A binder for this site on ribosomal protein bS16, from a Candidatus Acetothermia bacterium, has to reconcile two kinds of chemistry. Helices rich in alanine and leucine offer nonpolar surface, while the acidic and basic side chains around them need either a partner or access to water. The binder is an antibody Fv, with residues numbered sequentially along each chain.

Target sequence: MAAKIRLKKVGRKGQASYRVVVLDGRKPRDAKVVDDLGFYDPKTDPATYEVKNDAALKWLMDGAKATSAVRDILSRAGVMAAWDAAKREQVASKGK

Starting Fv: VH: QVQLVQSEAEVKKPGSSVKVSCKASGGSFLYLMVSWVRQAPGQGLEWMGGIIPVGNLTNYAQKFQGRVTITADKSTSTAYMELSSLRSEDTAVYYCARGNESILSSGGNVFAYWGQGTLVTVSS VL: DIQMTQSPSSLSASVGDRVTITCRASQSIWSSRNWYQQKPGKAPKLLIYAASRLDSGVPSRFSGSGSGTDFTLTISSLQPEDFATYYCQQGDWPSATFGQGTKVEIK

The two are predicted to dock like this:
């Protein structure tokens, strides 16, 4: 099962903030946090994203699946563009 | 500890090209952007562009588009910046710079580590 | 490209003064707001990233704030080692842009 990259809620009710975490691909309720990539704070204007881009990119290259919320963060950081470029390079080197 | 070591100073004629190297050691090379920033004598900092080595993803400042080429050699952990059609106004110190894996960067280019700088002098 | 307008371009101050430097982006930026210190003959040094976060080893007299197009660097009590040139920088993917710099000189 592929690892999953998602937001994990922390903080109090009405003052929610999030960690960006990597979960083992086991059952959702029992999924183990295997890495912590940083945080997302929607309360600031604009919202604050502090993510280890190199670790996120490495997890994506290793087959992890990001939720739509995480993909939005990583897109703004350029991680999704880098992942797409790296995947295309892999296909070209395999293909011929 | 991350270190960025650049090639030696160069003296160039107008109309020629220069290629500056930046060898990275310590930390990740593949996944973090290596950027190039120049500083003319007595002037401010000017971002030229950068590369994310995995996938060779490059971005250039509009001012340098068409004159600058940034590349990376993954096997030697070395980034290169080549500036063509040199003019006297290209006389500057050229820095490579990079983010820090342990600093949580907020979705962008932040320069925690800097090379020592390479002076490029363009004189007729 | 996003333009960064930094003010003032220079200032004179005494040890112990509170110093504020401002930076304005030509369009809204979402998170990457950084400040650097540079002394003559040296590479720039990161002070503040993500508007308000201090880099490791940076004294607490440095602080940053701001959002949207405007952000500031404040030195609460200027020290002798703080006389330098300061640069703001935006780094929203895919670019980076520096302000023109602010030279802080001893009065």
């Amino acid at each position: 099962m592929a690892a999953k990259i998602r937001l994990k809620k922390v903080g109090r009710k009405g003052q929610a903030s999030y960690r960006v975490v990597v979960l083992d691909g086991r059952k959702p309720r029992d999924a183990k946090v295997v890495d912590d990539l940083g945080f997302y704070d929607p309360k600031t204007d604009p919202a604050t994203y502090e993510v280890k881009n190199d670790a996120a990119l490495k997890w994506l290259m290793d087959g992890a699946k990001a939720t739509s919320a995480v993909r939005d963060i990583l897109s703004r950081a350029g991680v999704m563009a880098a992942w797409d470029a790296a995947k295309r390079e892999q296909v070209a080197s395999k293909g011929k | 500890q991350v270190q960025l070591v650049q090639s030696e100073a160069e003296v160039k004629k107008p109309g020629s090209s220069v290629k500056v190297s930046c060898k990275a050691s310590g930390g990740s090379f593949l996944y973090l952007m290596v950027s190039w920033v120049r500083q003319a004598p007595g002037q401010g900092l000017e971002w030229m562009g950068g590369i994310i080595p995995v996938g060779n993803l490059t971005n250039y400042a509009q001012k340098f588009q068409g004159r600058v080429t940034i590349t990376a050699d993954k096997s030697t952990s070395t980034a290169y910046m080549e500036l063509s059609s040199l003019r006297s106004e290209d006389t500057a110190v050229y820095y490579c710079a990079r983010g820090n894996e342990s600093i949580l960067s907020s979705g962008g280019n932040v320069f925690a580590y800097w090379g020592q700088g390479t002076l490029v002098t363009v004189s007729s | 490209d996003i333009q960064m307008t930094q003010s003032p371009s220079s200032l004179s101050a005494s040890v112990g003064d509170r110093v504020t430097i401002t930076c304005r982006a030509s369009q809204s930026i979402w998170s990457s707001r950084n400040w650097y210190q540079q002394k003559p003959g040296k590479a720039p040094k990161l002070l503040i990233y993500a508007a308000s976060r201090l880099d490791s080893g940076v004294p607490s007299r440095f602080s940053g704030s701001g959002s949207g197009t405007d952000f500031t660097l404040t030195i609460s009590s200027l020290q002798p080692e703080d006389f330098a040139t300061y640069y703001c920088q935006q780094g929203d993917w895919p670019s980076a842009t520096f302000g023109q710099g602010t030279k802080v000189e001893i009065k």

Nothing here is measured: every structure is predicted, and every outcome is a computed judgment of that structure. Each variant is built on and compared with the baseline, the best design up to that point.

## Heavy Tyr31 to Ile

Mutating heavy Tyr31 to Ile, in CDR-H1, is predicted to diminish binding sharply. The tyrosine lies against target Asp54, Leu57 and Lys58. Isoleucine keeps Asp54 and Leu57 and adds Asn53 and Val79, but gives up Lys58, while heavy Leu32, Leu57 and Glu101 each lose contact. A short, branched side chain probably seats this helix differently from a long, flat ring.

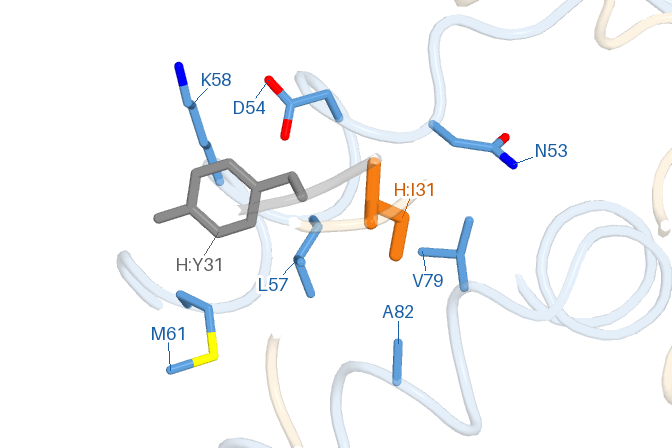
Heavy Tyr31 (gray) to Ile (orange), with target residues including Asp54, Leu57 and Lys58 in blue. Only one of the repeated predictions is pictured each time, with dashes for its possible hydrogen bonds; the discussion ignores those that don't recur across predictions.

## Heavy Tyr31 to Phe and Gly55 to Asp

Heavy Tyr31 to Phe, together with heavy Gly55 to Asp in CDR-H2, makes a far poorer predicted binder. The model cannot settle on a bound arrangement. Phenylalanine removes the tyrosine hydroxyl, and aspartate adds a negative charge where glycine grazes target Ala85, Ala86 and Glu89. Crowding or repulsion there is plausible, but the two mutations cannot be separated.

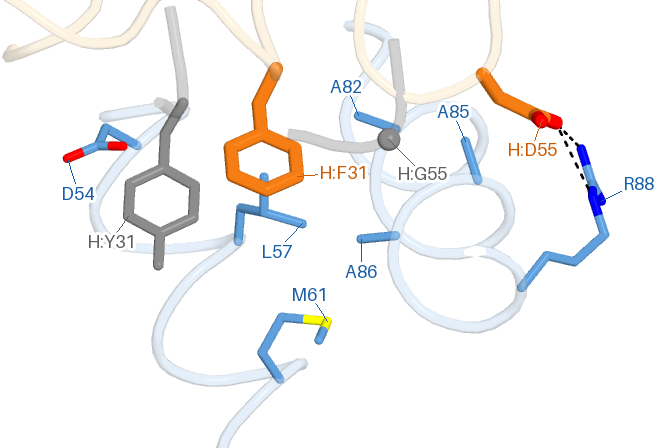
Heavy Tyr31 to Phe and Gly55 to Asp, with target Asp54, Leu57, Ala85 and Ala86.

## Heavy Leu57 to Phe

With heavy Leu57 to Phe in CDR-H2, predicted affinity is lower. Leucine rests on target Ala81 and Ala82, whereas the ring shifts to Ala81 and Ala85. Light Trp30 also loses target Pro46. This shallow alanine surface may accommodate the larger side chain only by nudging the whole Fv.

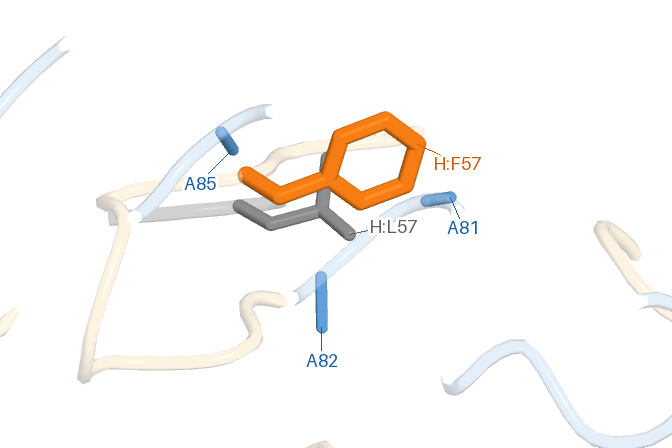
Heavy Leu57 to Phe beside target Ala81, Ala82 and Ala85.

## Heavy Ser102 to Phe and Leu104 to Pro

Two CDR-H3 mutations, heavy Ser102 to Phe and Leu104 to Pro, leave computed binding essentially unchanged and are not adopted. The serine has no consistent partner, and phenylalanine only brushes target Lys52. Proline retains leucine's contacts with target Glu50 and Lys52 and adds Val51. Both mutations may be neutral, or their effects may cancel.

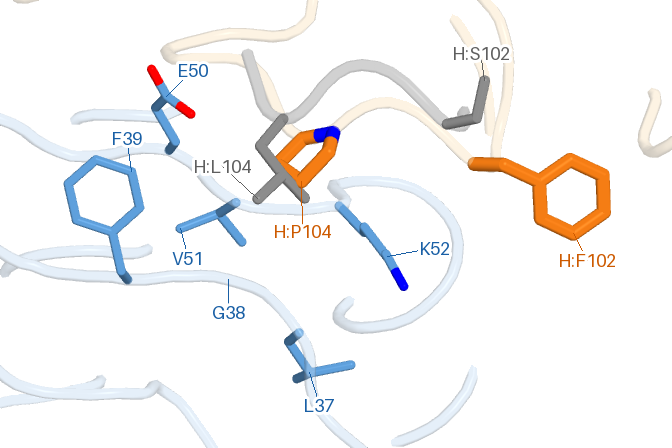
Heavy Ser102 to Phe and Leu104 to Pro near target Glu50, Val51 and Lys52.

## Heavy Asn56 to Gly and light Asp92 to Tyr

Combining heavy Asn56 to Gly in CDR-H2 with light Asp92 to Tyr in CDR-L3 is predicted to destabilize the complex. Glycine forfeits the asparagine's hydrogen bond to target Glu89, and neither residue at light position 92 steadily engages the target. Heavy Ser106 gains backbone hydrogen bonding and packing with target Tyr49, evidently without making up the difference. Either mutation could be responsible.

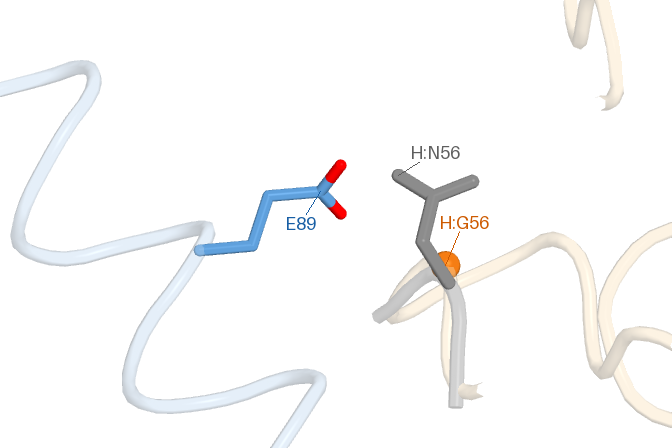
Heavy Asn56 to Gly beside target Glu89.

## Heavy Asn56 to Gly and Leu104 to Pro

Pairing heavy Asn56 to Gly with heavy Leu104 to Pro is predicted to boost binding, and both enter the baseline. The asparagine's hydrogen bond to target Glu89 again disappears, so it is dispensable in this combination. Proline lies against target Glu50 and Val51, where leucine meets Glu50 and Lys52. Heavy Ser106 now contacts target Tyr49 and pairs its backbone with Val51, and light Ser28 reaches target Pro46.

Proline may stiffen CDR-H3 along the target strand, while glycine may let CDR-H2 relax against the helix. Neither is tested alone, so the gain belongs to the pair.

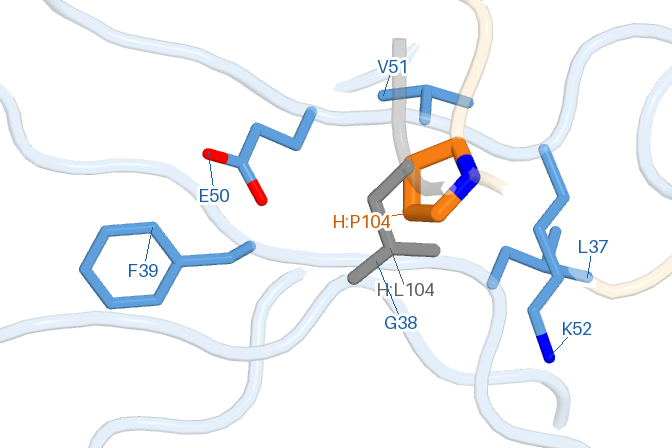
Heavy Leu104 to Pro beside target Glu50, Val51 and Lys52.

## Heavy Glu101 to Asp and light Trp30 to Tyr

Predicted affinity holds about level with heavy Glu101 to Asp in CDR-H3 and light Trp30 to Tyr in CDR-L1, so the baseline stands. The shorter acid still sits near the like-charged target Asp54. Tyrosine covers target Pro46, Tyr49 and Arg76 as tryptophan does, suggesting that either ring can serve. Heavy Ser106 loses its backbone bond to target Val51 at no evident net cost.

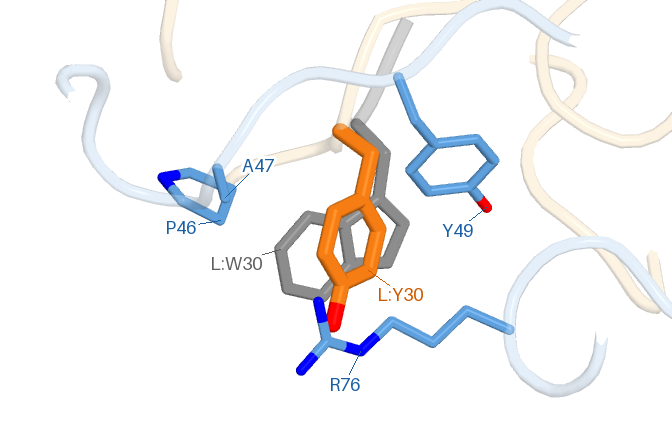
Light Trp30 to Tyr among target Pro46, Ala47, Tyr49 and Arg76.

## Heavy Leu32 to Met and Glu101 to Asp

Heavy Leu32 to Met in CDR-H1, alongside heavy Glu101 to Asp, gives a comparable predicted binder, and neither mutation is kept. Methionine takes over leucine's contact with target Asp54, and the aspartate leaves a negative charge close to that same residue. Light Ser28 slips off target Pro46. Both swaps preserve the local chemistry, which may be why little changes.

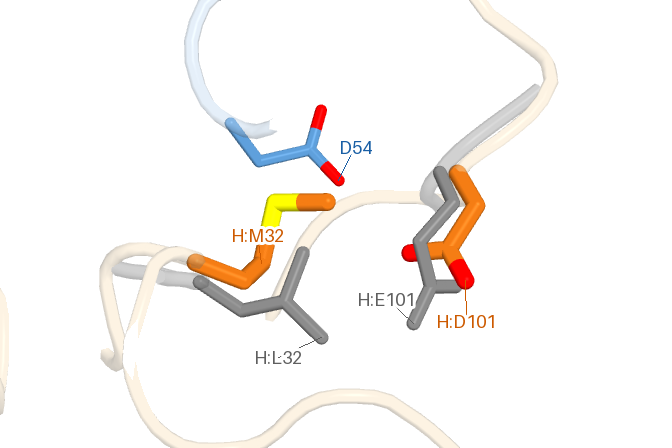
Heavy Leu32 to Met and Glu101 to Asp around target Asp54.

## Heavy Gly55 to Ala

Computed binding goes down when heavy Gly55 becomes Ala. In the baseline, the glycine backbone hydrogen-bonds to target Glu89. Alanine instead presses against target Ala82, Ala85 and Ala86. The salt bridge from heavy framework Lys74 to Glu89 is lost, as are the contacts of heavy Val54 with target Ala86 and heavy Ser106 with target Tyr49. Even a methyl group seems enough to displace this close-fitting loop.

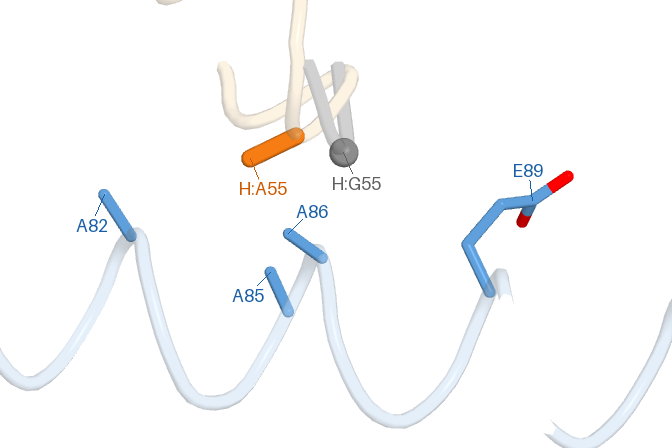
Heavy Gly55 to Ala against target Ala82, Ala85, Ala86 and Glu89.

## Light Trp93 to Asn

Light Trp93 to Asn, in CDR-L3, is predicted to destabilize the complex severely. Tryptophan covers target Ala77 and Gly78, small residues that let a broad ring approach the backbone. With asparagine the Fv docks differently, and the new side chain only skims target Glu50, Val51 and Lys52. The ring probably anchors the original orientation.

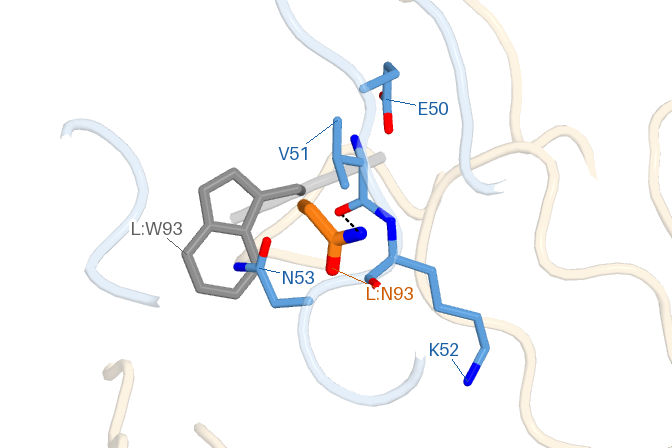
Light Trp93 to Asn with target Glu50, Val51, Lys52 and Asn53, the old binder superimposed on the new pose.

## Heavy Gly107 to Glu

Predicted affinity is much lower for heavy Gly107 to Glu in CDR-H3. Glycine sits lightly against target Asn53 and Ala77, while the glutamate variant yields no reliable complex. There may be no room for a long, charged side chain, or the loop may depend on glycine's backbone freedom.

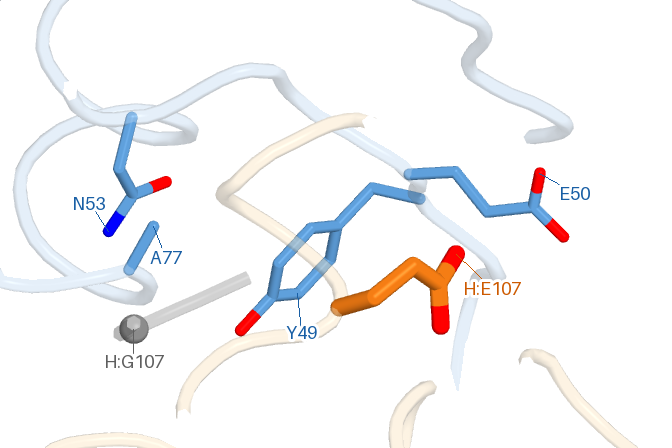
Heavy Gly107 to Glu, overlaid on the baseline pose, with target Tyr49, Glu50, Asn53 and Ala77.

## Heavy Gly55 to Asn

Changing heavy Gly55 to Asn sends computed binding steeply down. The baseline's backbone bond to target Glu89 gives way to a complex too uncertain to interpret. Asparagine is uncharged, so charge repulsion is not required for a loss here. Lack of space would fit this result and those with alanine and aspartate.

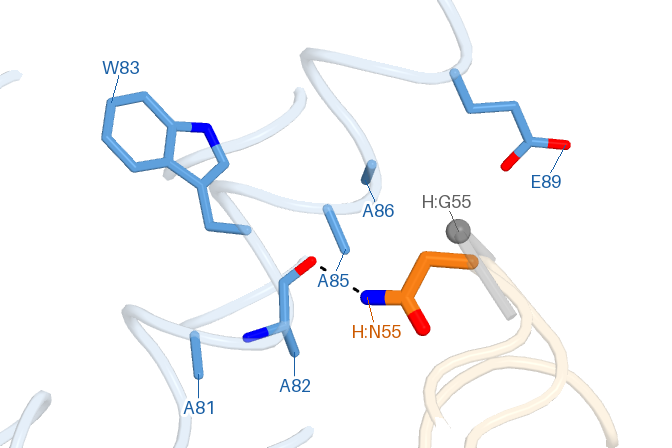
Heavy Gly55 to Asn near target Ala82, Ala85, Ala86 and Glu89.

## Heavy Val54 to Lys

Heavy Val54 to Lys, in CDR-H2, has little effect on predicted affinity and is not carried forward. Lysine preserves valine's contact with target Ala86 and adds a salt bridge to Glu89, while heavy Ser106 loses its backbone bond to target Val51. An exposed ion pair often barely repays the cost of shedding water, and Glu89 already has a partner in heavy Lys74.

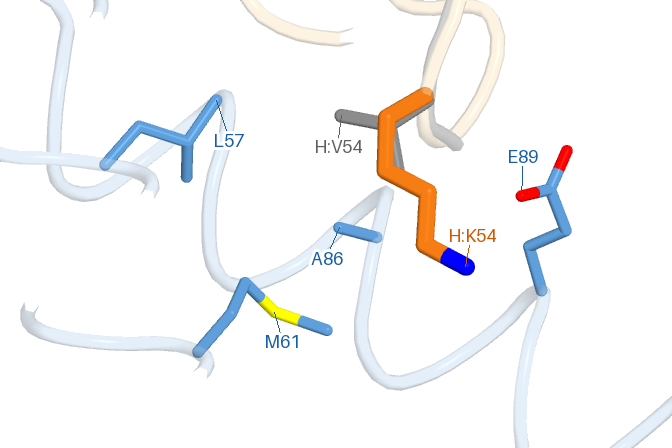
Heavy Val54 to Lys with target Leu57, Met61, Ala86 and Glu89.

## Heavy Leu57 to Ile

The heavy Leu57 to Ile variant is a poorer predicted binder. Both isomers touch target Ala81 and Ala82, so the contacts do not explain the drop. Together with the phenylalanine result, it suggests that leucine's shape matters beyond its hydrophobicity.

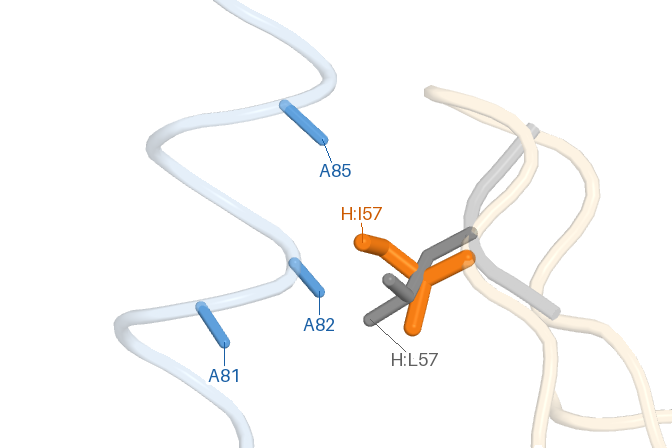
Heavy Leu57 to Ile beside target Ala81, Ala82 and Ala85.

## Heavy Gly108 to Phe

Heavy Gly108 to Phe, in CDR-H3, is predicted to stabilize the complex and joins the baseline. Glycine scarcely reaches target Asn53, whereas the ring lies against Asn53, Gly78 and Val79. Heavy Val54 gains target Leu57, and the backbone of heavy Ser102 hydrogen-bonds to target Asp54. Heavy Ser106 gives up target Tyr49 and Val51, and light Ser28 leaves target Pro46. The ring apparently fills vacant space between the helices, outweighing those losses.

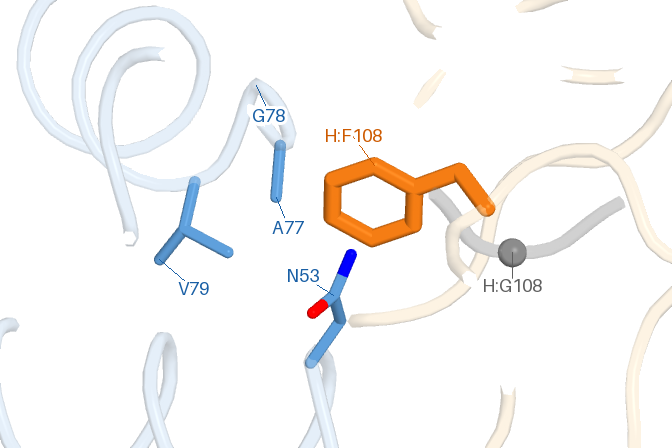
Heavy Gly108 to Phe among target Asn53, Ala77, Gly78 and Val79.

## Heavy Tyr31 to Gly

With heavy Tyr31 to Gly, computed binding goes down. The ring's contacts with target Asp54, Leu57 and Lys58 dwindle to a faint touch on the first two. Heavy Ile52 leaves target Ala82, and heavy Val54 moves from target Leu57 and Ala86 to Met61. Heavy Ser28 gains a hydrogen bond to target Asp54 and heavy Ser106 regains target Tyr49, but these seem insufficient. As with isoleucine, removing the ring disturbs contacts beyond its own.

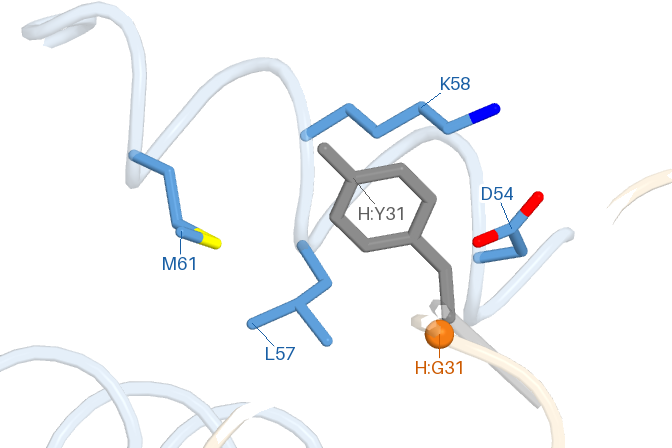
Heavy Tyr31 to Gly with target Asp54, Leu57, Lys58 and Met61.

## Heavy Gly55 to Met

Mutating heavy Gly55 to Met is predicted to diminish binding greatly. Methionine spreads over target Leu57, Ala82, Ala85 and Ala86, but the backbone bond to Glu89 is gone. Heavy Ile52 loses target Ala82, and heavy Val54 trades target Leu57 and Ala86 for Met61. Light Ser31 and Trp93 pick up target Tyr49 and Ala81, respectively. The side chain appears to gain its contacts by dislodging its neighbors.

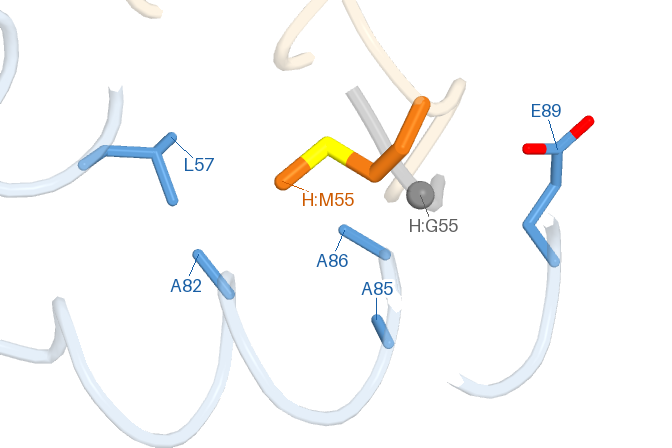
Heavy Gly55 to Met against target Leu57, Ala82, Ala85, Ala86 and Glu89.

## The resulting design

The best design carries heavy Asn56 to Gly, Leu104 to Pro and Gly108 to Phe. Its predicted affinity is far higher than that of the starting Fv, and its interface is modelled with confidence.

Final Fv: VH: QVQLVQSEAEVKKPGSSVKVSCKASGGSFLYLMVSWVRQAPGQGLEWMGGIIPVGGLTNYAQKFQGRVTITADKSTSTAYMELSSLRSEDTAVYYCARGNESIPSSGFNVFAYWGQGTLVTVSS VL: DIQMTQSPSSLSASVGDRVTITCRASQSIWSSRNWYQQKPGKAPKLLIYAASRLDSGVPSRFSGSGSGTDFTLTISSLQPEDFATYYCQQGDWPSATFGQGTKVEIK

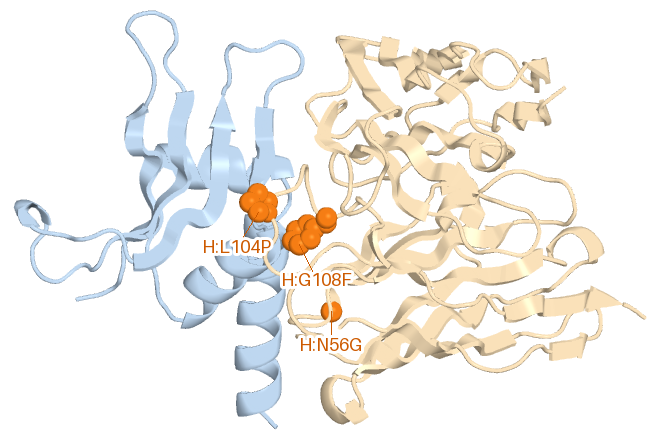
The final complex, with the target in pale blue, the binder in pale orange and side chains that differ from the start as orange spheres.

## What this target wants

The predictions favor aromatic rings at heavy Tyr31, over target Asp54, Leu57 and Lys58; at heavy Phe108, against target Asn53, Gly78 and Val79; and at light Trp93, over target Ala77 and Gly78. Light Trp30 covers target Tyr49 and Arg76, and tyrosine appears tolerable there.

Along the target's alanine-rich helix, they favor leucine at heavy 57 and glycine at heavy 55, whose backbone shares target Glu89 with heavy Lys74. Heavy Gly56 and Pro104 are supported as a pair. The proline lies along target Glu50 to Lys52, where heavy Ser105 pairs backbones with Val51 and light Arg53 forms a salt bridge to Glu50.

The predictions argue against adding a side chain at heavy 55, placing glutamate at heavy 107, or giving up the rings at heavy 31 and light 93. Another salt bridge to target Glu89 brings no computed benefit. Added bulk is favored where it seems to fill a vacancy, and disfavored where the backbone already lies close to the target.